Side-chain replacements in a nanobody against a DUF370 protein

The target was a bacterial DUF370 domain-containing protein.

Target sequence: MPRLVHVGLRNYIPAERVLSCESAGQAWVQRLVRAARRGETGATVLDLTAGRRTRGVLFLDTGHIALVALSPQTIGSRLTAARR

Starting nanobody, numbered sequentially along the chain: QVQLVESGGGLVQAGGSLRLSCAASGFTSSILFMAWFRRAPGKEREFVAAIEVSDDSTYYADSVKGRFTISRDHAKNTVSLQMNSLRPEDTAVYYCAAILLVPTASGRTLVRFYWGQGTRVTVSA

The predicted pose of the binder on its target:
């Protein structure tokens, strides 16, 4: 059974799809998200924040970059628990 | 096939300097960023510095700005981290990372992270 991780609001992602979770406050992350929004990468941005402040950025094995309103610390803890 | 090999770690006194190097090999896809991350004992991995391969733009964590410099040697496909004015809180295992665009069979492009095995840096008071 895939273990789902709650990533805020009504969004759940299978834990195995998450390749990395990074803080949205990091400038290199912001640069990469901006490039993806401009079509420069071929990856697709999924905004899962519902207009709230983006705190975490999830890089998925599906080619999606998910923006979330939960902190990367919170998501990292949930990923660790889901992978046990 | 894909390898990142870090070197240059060691023991140094506070105020000292170290230079880390990372050799990247076996990559067949475009690298977007070469980066350094670190993990201190009992802490989560944190970002240190990155260099954007297309134009050599550099990015630093606030805690290392002005003390650390990331650079790359295009001919050798290596990335280096010059660490000056080292402090005990810089003690960590330092990991080289490559962030790539990888095409998939489905036609979508994946952002993939590759990690080195790490090199230990210890800064004594």
């Amino acid at each position: 059974m895939p273990r789902l991780v709650h990533v805020g609001l009504r969004n759940y992602i299978p834990a195995e799809r998450v390749l990395s979770c990074e803080s949205a406050g990091q400038a290199w992350v912001q640069r990469l998200v901006r490039a993806a929004r401009r079509g420069e990468t071929g990856a697709t941005v999924l905004d899962l924040t519902a207009g709230r402040r983006t705190r975490g950025v999830l890089f998925l094995d599906t080619g999606h970059i998910a923006l979330v309103a939960l902190s990367p610390q919170t998501i990292g803890s949930r990923l660790t628990a889901a992978r046990r | 096939q894909v390898q990142l090999v870090e070197s240059g770690g060691g023991l140094v006194q506070a105020g000292g300097s170290l230079r880390l190097s990372c050799a990247a090999s076996g990559f067949t896809s475009s690298i977007l960023f070469m980066a350094w991350f670190r993990r201190a004992p009992g802490k989560e991995r944190e970002f240190v510095a990155a260099i954007e391969v297309s134009d050599d733009s550099t990015y630093y964590a606030d805690s290392v700005k002005g003390r650390f410099t990331i650079s790359r040697d295009h001919a050798k496909n290596t990335v280096s981290l010059q660490m000056n004015s080292l402090r005990p809180e810089d003690t960590a295992v330092y990991y080289c990372a490559a962030i790539l665009l990888v095409p998939t069979a489905s036609g979508r492009t994946l952002v993939r992270f590759y990690w080195g095995q790490g090199t230990r840096v210890t800064v004594s008071a």

All structures and effects described here came from computational prediction, and binding was never measured.

The first variant carried Val111Leu in the nanobody's CDR3, where valine lay against target Leu32 and Phe59. It was expected to be a much weaker binder, and no reliable complex emerged. The longer leucine may have fitted this hydrophobic patch poorly.

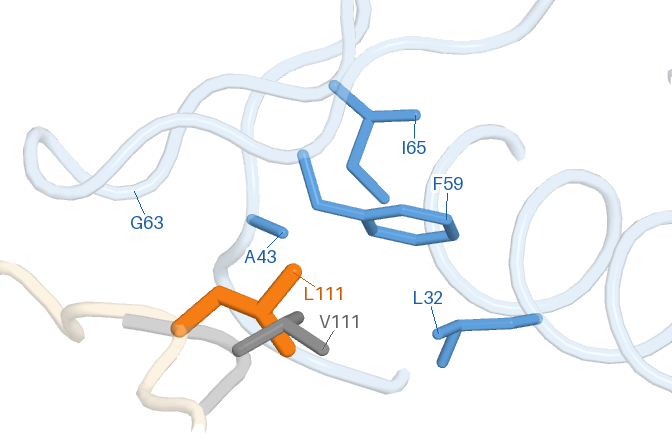
Val111Leu, with the old side chain gray, the new one orange, and target residues including Leu32, Phe59 and Ile65 blue. Throughout, dashed lines are the polar contacts of just the one model drawn; some don't hold up in repeat predictions, and the text doesn't count them.

Tyr59Pro in CDR2 was combined with Leu110Tyr in CDR3. The original tyrosine touched target Ala27 and Trp28, and the leucine touched target Asp61. The pair was far inferior by the score and left the binding mode uncertain. Proline removed an aromatic ring and constrained the backbone, but its effect could not be separated from that of the bulkier residue at 110.

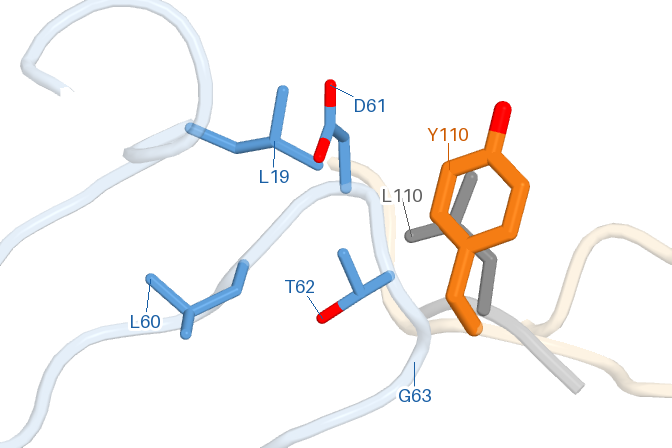
Leu110Tyr laid onto the parent's pose, near target Leu19, Asp61 and Gly63.

Ile99Leu altered a CDR3 residue resting on target Trp28. It was predicted to impair binding severely, and the nanobody could not be placed with confidence. Since the two residues are isomers, the position of the branch probably mattered.

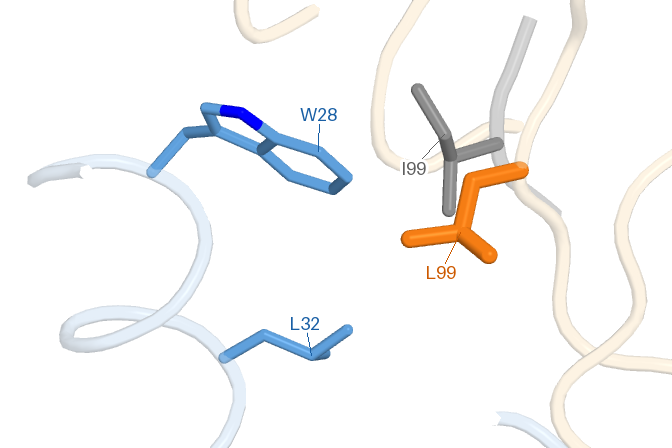
Ile99Leu beside target Trp28 and Leu32.

In CDR1, Phe33Pro replaced another neighbor of target Trp28. A much weaker binder was expected, with no dependable pose. Loss of ring-to-ring packing or distortion of the loop could have been responsible.

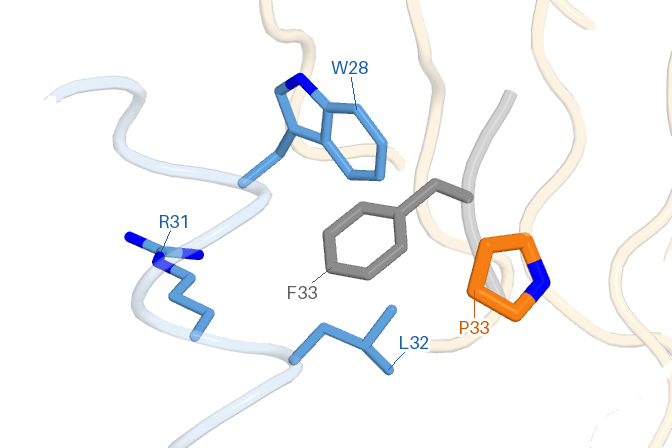
Phe33Pro with target Trp28, Arg31 and Leu32.

Leu110Thr put a small polar residue where leucine had met target Asp61. This variant was inferior by the score. Its contacts could not be assigned, so the cause remained unclear.

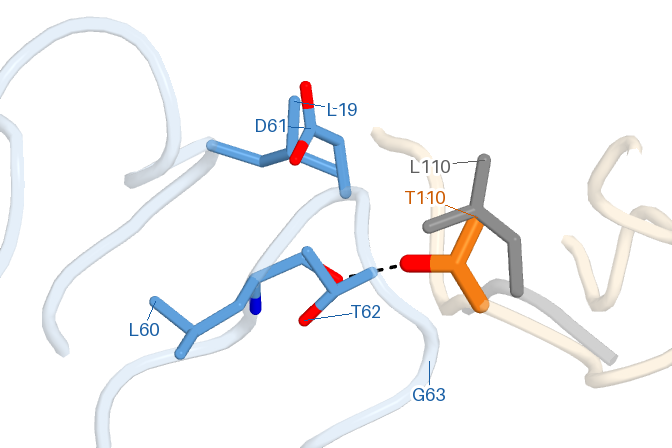
Leu110Thr near target Asp61, Thr62 and Gly63.

Phe113Gln exchanged a CDR3 ring that contacted target Ser20, Trp28 and Phe59 for an amide. The replacement was predicted to impair binding greatly and gave no settled complex. Glutamine was presumably a poor partner for the two aromatic target residues.

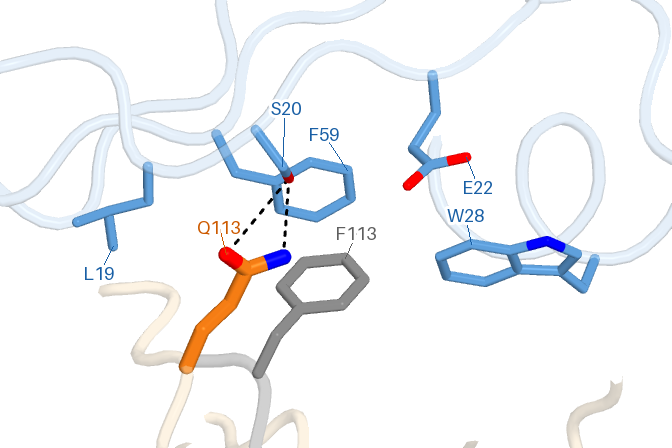
Phe113Gln among target Ser20, Trp28 and Phe59.

Leu101Thr and Arg108Ser were made together in CDR3. The leucine touched target Thr41, while the arginine lay along target Gly63 and His64 and hydrogen-bonded to Thr44 and the backbone of Thr62. The variant was far inferior by the score, and its placement was unreliable. Either shorter side chain might have given up needed contacts.

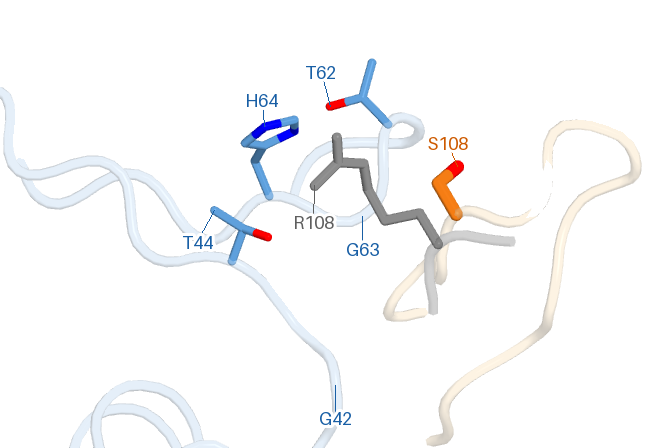
Arg108Ser with target Thr44, Thr62 and His64.

Arg108Leu changed the same hydrogen-bonding arginine alone. This variant was expected to bind much more weakly and had no well-defined pose. A leucine side chain cannot form hydrogen bonds, which suggested that the starting arrangement relied on those of the arginine.

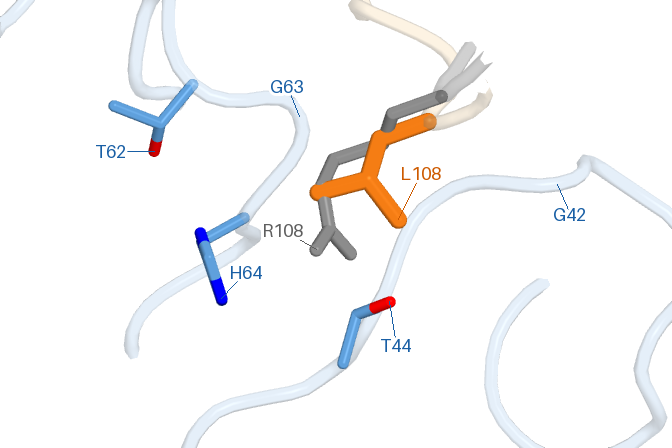
Arg108Leu with target Thr44, Thr62 and His64.

Ala50Tyr enlarged a CDR2 residue that had no consistent contact with the target. It was predicted to impair binding severely. No trustworthy complex was available to explain this, although the ring may have crowded nearby interface residues.

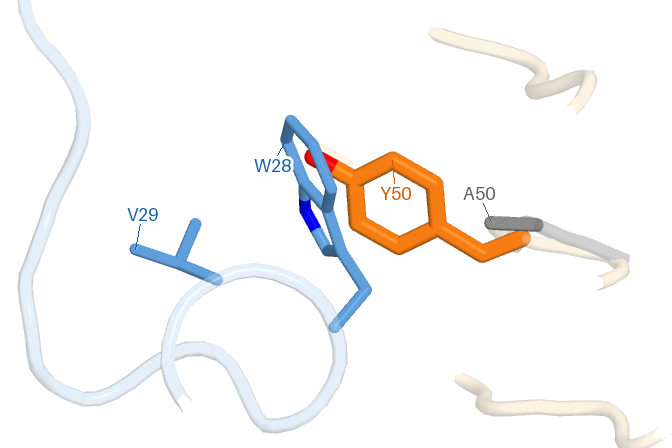
Ala50Tyr superimposed on the parent's pose, near target Trp28 and Val29.

Leu110Lys introduced a flexible, positively charged side chain in place of the leucine touching target Asp61. The variant was expected to be a much stronger binder and became the parent sequence. Lys110 lay against target Gly63, while the nanobody's framework Glu44 gained contact with target Gly76, and its Leu101 with target Ala36. No salt bridge to target Asp61 appeared, so the gain may have reflected a wider resettling of the interface.

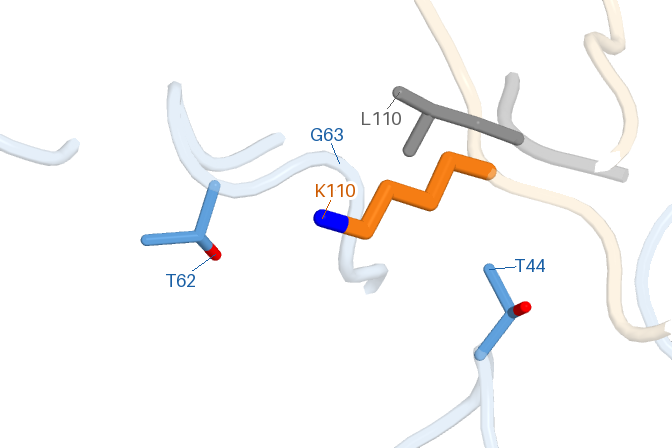
Leu110Lys near target Thr44, Thr62 and Gly63, with the old binder laid onto the new pose.

Val111Phe enlarged a residue that now touched target Leu32 and Ile65 and shared a backbone hydrogen bond with Gly63. The result was inferior by the score. The nanobody shifted, and the ring met target Ala43, Phe59, Gly63 and Ile65, but the hydrogen bond disappeared, as did the packing of binder Glu44 on target Arg83. As with leucine, the site seemed to suit the smaller valine better.

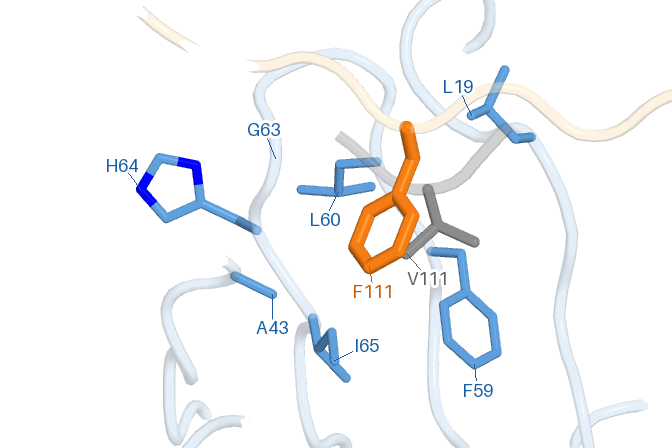
Val111Phe among target Ala43, Phe59 and Ile65, with the old binder laid onto the new pose.

Leu32Met changed a CDR1 residue that only grazed the target's own Leu32 and Ala35. It was predicted to improve binding and joined Lys110 in the parent sequence. Methionine settled against target Arg31, Leu32 and Ala35, and binder Ile99 regained contact with target Trp28. The longer, unbranched chain probably reached the helix more easily.

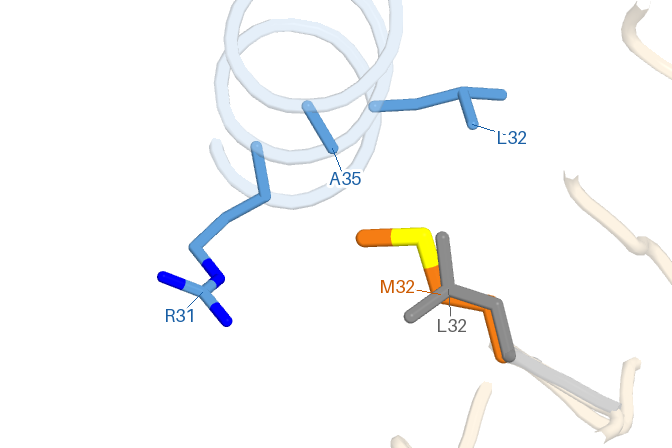
Binder Leu32Met against target Arg31, Leu32 and Ala35.

Ile99Trp was paired with Val111His. The isoleucine touched target Trp28 and Leu32, and the valine contacted target Leu32, Ile65 and the Gly63 backbone. A much weaker binder was expected. In an altered pose, Trp99 met target Leu32 and Ile65, His111 moved to target Ala36, and binder Met32 and Phe33 lost contacts with the helix. The combined bulk probably displaced the loops.

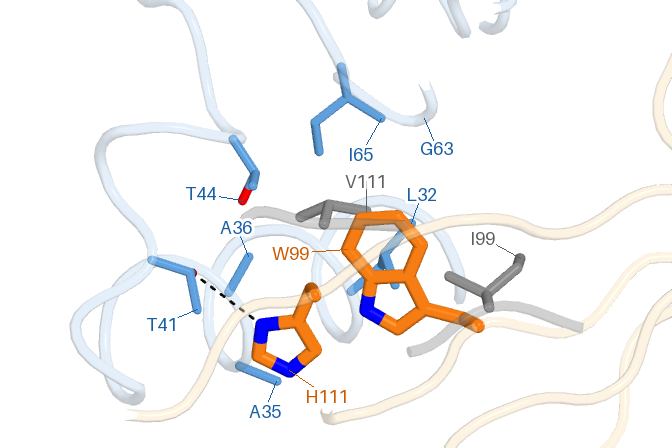
Ile99Trp and Val111His near target Leu32, Ala36 and Ile65, with the old binder laid onto the new pose.

Arg108Gly was combined with the reversion Lys110Leu. By this stage the arginine touched only target Gly42, and the lysine only target Gly63. The variant was superior by the score, and both replacements entered the parent sequence. Gly108 made only glancing contacts, but Leu110 lay against target Thr44, Gly63 and His64, and binder Gly107 gained a backbone hydrogen bond with target Glu40. Several helix contacts were also exchanged. With the arginine's earlier hydrogen bonds already gone, glycine may have let the loop settle at little cost, though neither replacement was tested alone in this parent.

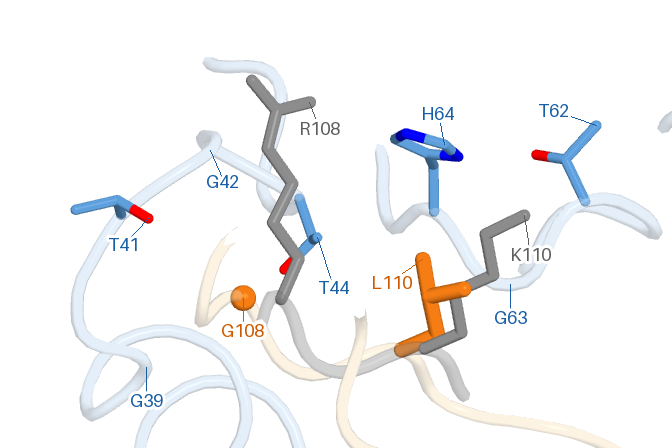
Arg108Gly and Lys110Leu with target Gly42, Thr44, Gly63 and His64.

Leu101Phe placed a ring where leucine touched target Ala35. It was predicted to impair binding. Phenylalanine reached target Leu32, Ala35 and Ala36, but binder Gly107 lost its hydrogen bond and binder Thr109 lost contact with target Ala36. The extra local packing apparently came at the expense of the rest of CDR3.

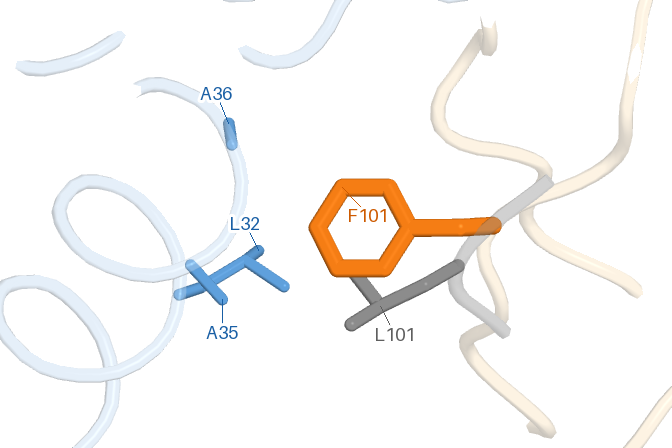
Leu101Phe against target Leu32, Ala35 and Ala36.

Tyr59Phe removed the hydroxyl from the CDR2 ring lying on target Ala27, Trp28 and Arg31. Predicted binding was essentially unchanged, and the parent sequence was kept. Phenylalanine made the same contacts, suggesting that the hydroxyl contributed little.

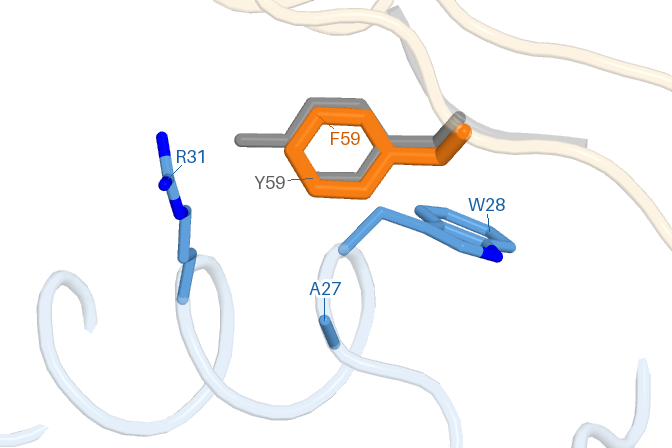
Binder Tyr59Phe beside target Ala27, Trp28 and Arg31.

Leu110Gln put an amide in place of the leucine spanning target Thr44, Gly63 and His64. This variant was expected to be a weaker binder. Glutamine retained only the Gly63 contact, and neighboring binder Val111 parted from target Phe59. In this form of the loop, leucine seemed to cover the surface better.

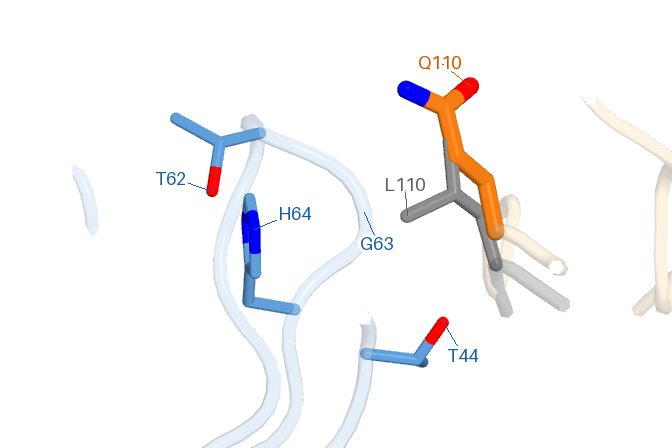
Leu110Gln with target Thr44, Gly63 and His64.

Gly107Pro and Phe113Arg were introduced together in CDR3. The glycine hydrogen-bonded to the backbone of target Glu40, and the phenylalanine now touched target Leu19 and Phe59. The pair was far inferior by the score and yielded no reliable complex. Proline could have disrupted the backbone bond, and arginine brought charge to a hydrophobic patch, but their effects were not separable.

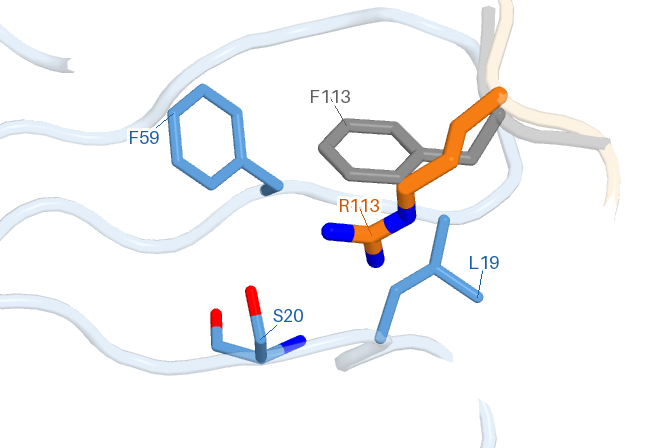
Phe113Arg laid onto the parent's pose, near target Leu19, Ser20 and Phe59.

Ser106Thr added a methyl group to a CDR3 residue that just brushed target Thr41. The variant was about equal by the score and was not adopted. Threonine made no persistent contact, consistent with a position at the edge of the interface.

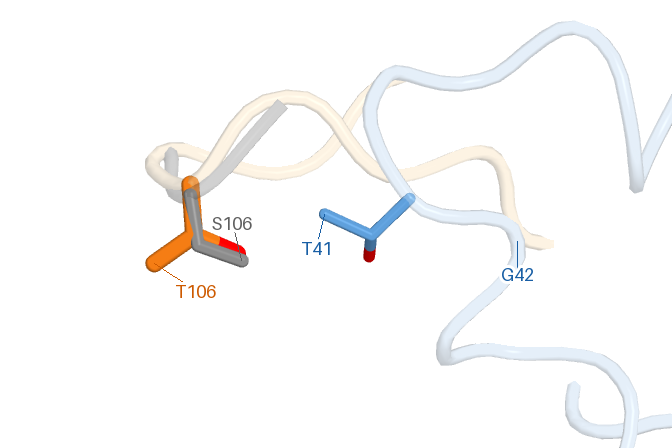
Ser106Thr near target Thr41 and Gly42.

The best design overall differed from the start by Leu32Met and Arg108Gly, position 110 having returned to leucine. Its interface was modelled with confidence, and it was expected to be a much stronger binder than the starting nanobody.

Final sequence: QVQLVESGGGLVQAGGSLRLSCAASGFTSSIMFMAWFRRAPGKEREFVAAIEVSDDSTYYADSVKGRFTISRDHAKNTVSLQMNSLRPEDTAVYYCAAILLVPTASGGTLVRFYWGQGTRVTVSA

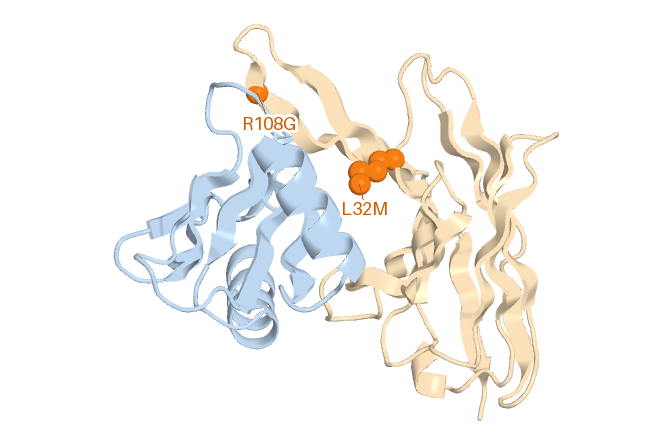
The final complex, with the target pale blue, the binder pale orange and the side chains that differ from the start as orange spheres.

The predictions favored a binder that covered the target helix around Trp28 and Leu32 with aromatic and aliphatic side chains. Binder Phe33, Phe37, Phe47 and Tyr59 surrounded the tryptophan, with phenylalanine serving about equally at 59, while a flexible Met32, a β-branched Ile99 and Leu101 lay along the helix. A compact Val111 and an aromatic Phe113 suited the strand surface around target Phe59. Binder Glu44 and Glu52 formed salt bridges with target Arg83 and Arg31, respectively, although neither was varied.

In CDR3, the predictions favored backbone hydrogen bonds from binder Gly107 and Val111 to target Glu40 and Gly63. Preferences at 108 and 110 depended on context: lysine was the best residue tried at 110 alongside Arg108, but glycine at 108 with leucine at 110 did better still. They disfavored added bulk at binder positions 50, 101 and 111, leucine at 99 or 108, threonine or glutamine at 110, and loss of the rings at 33 and 113.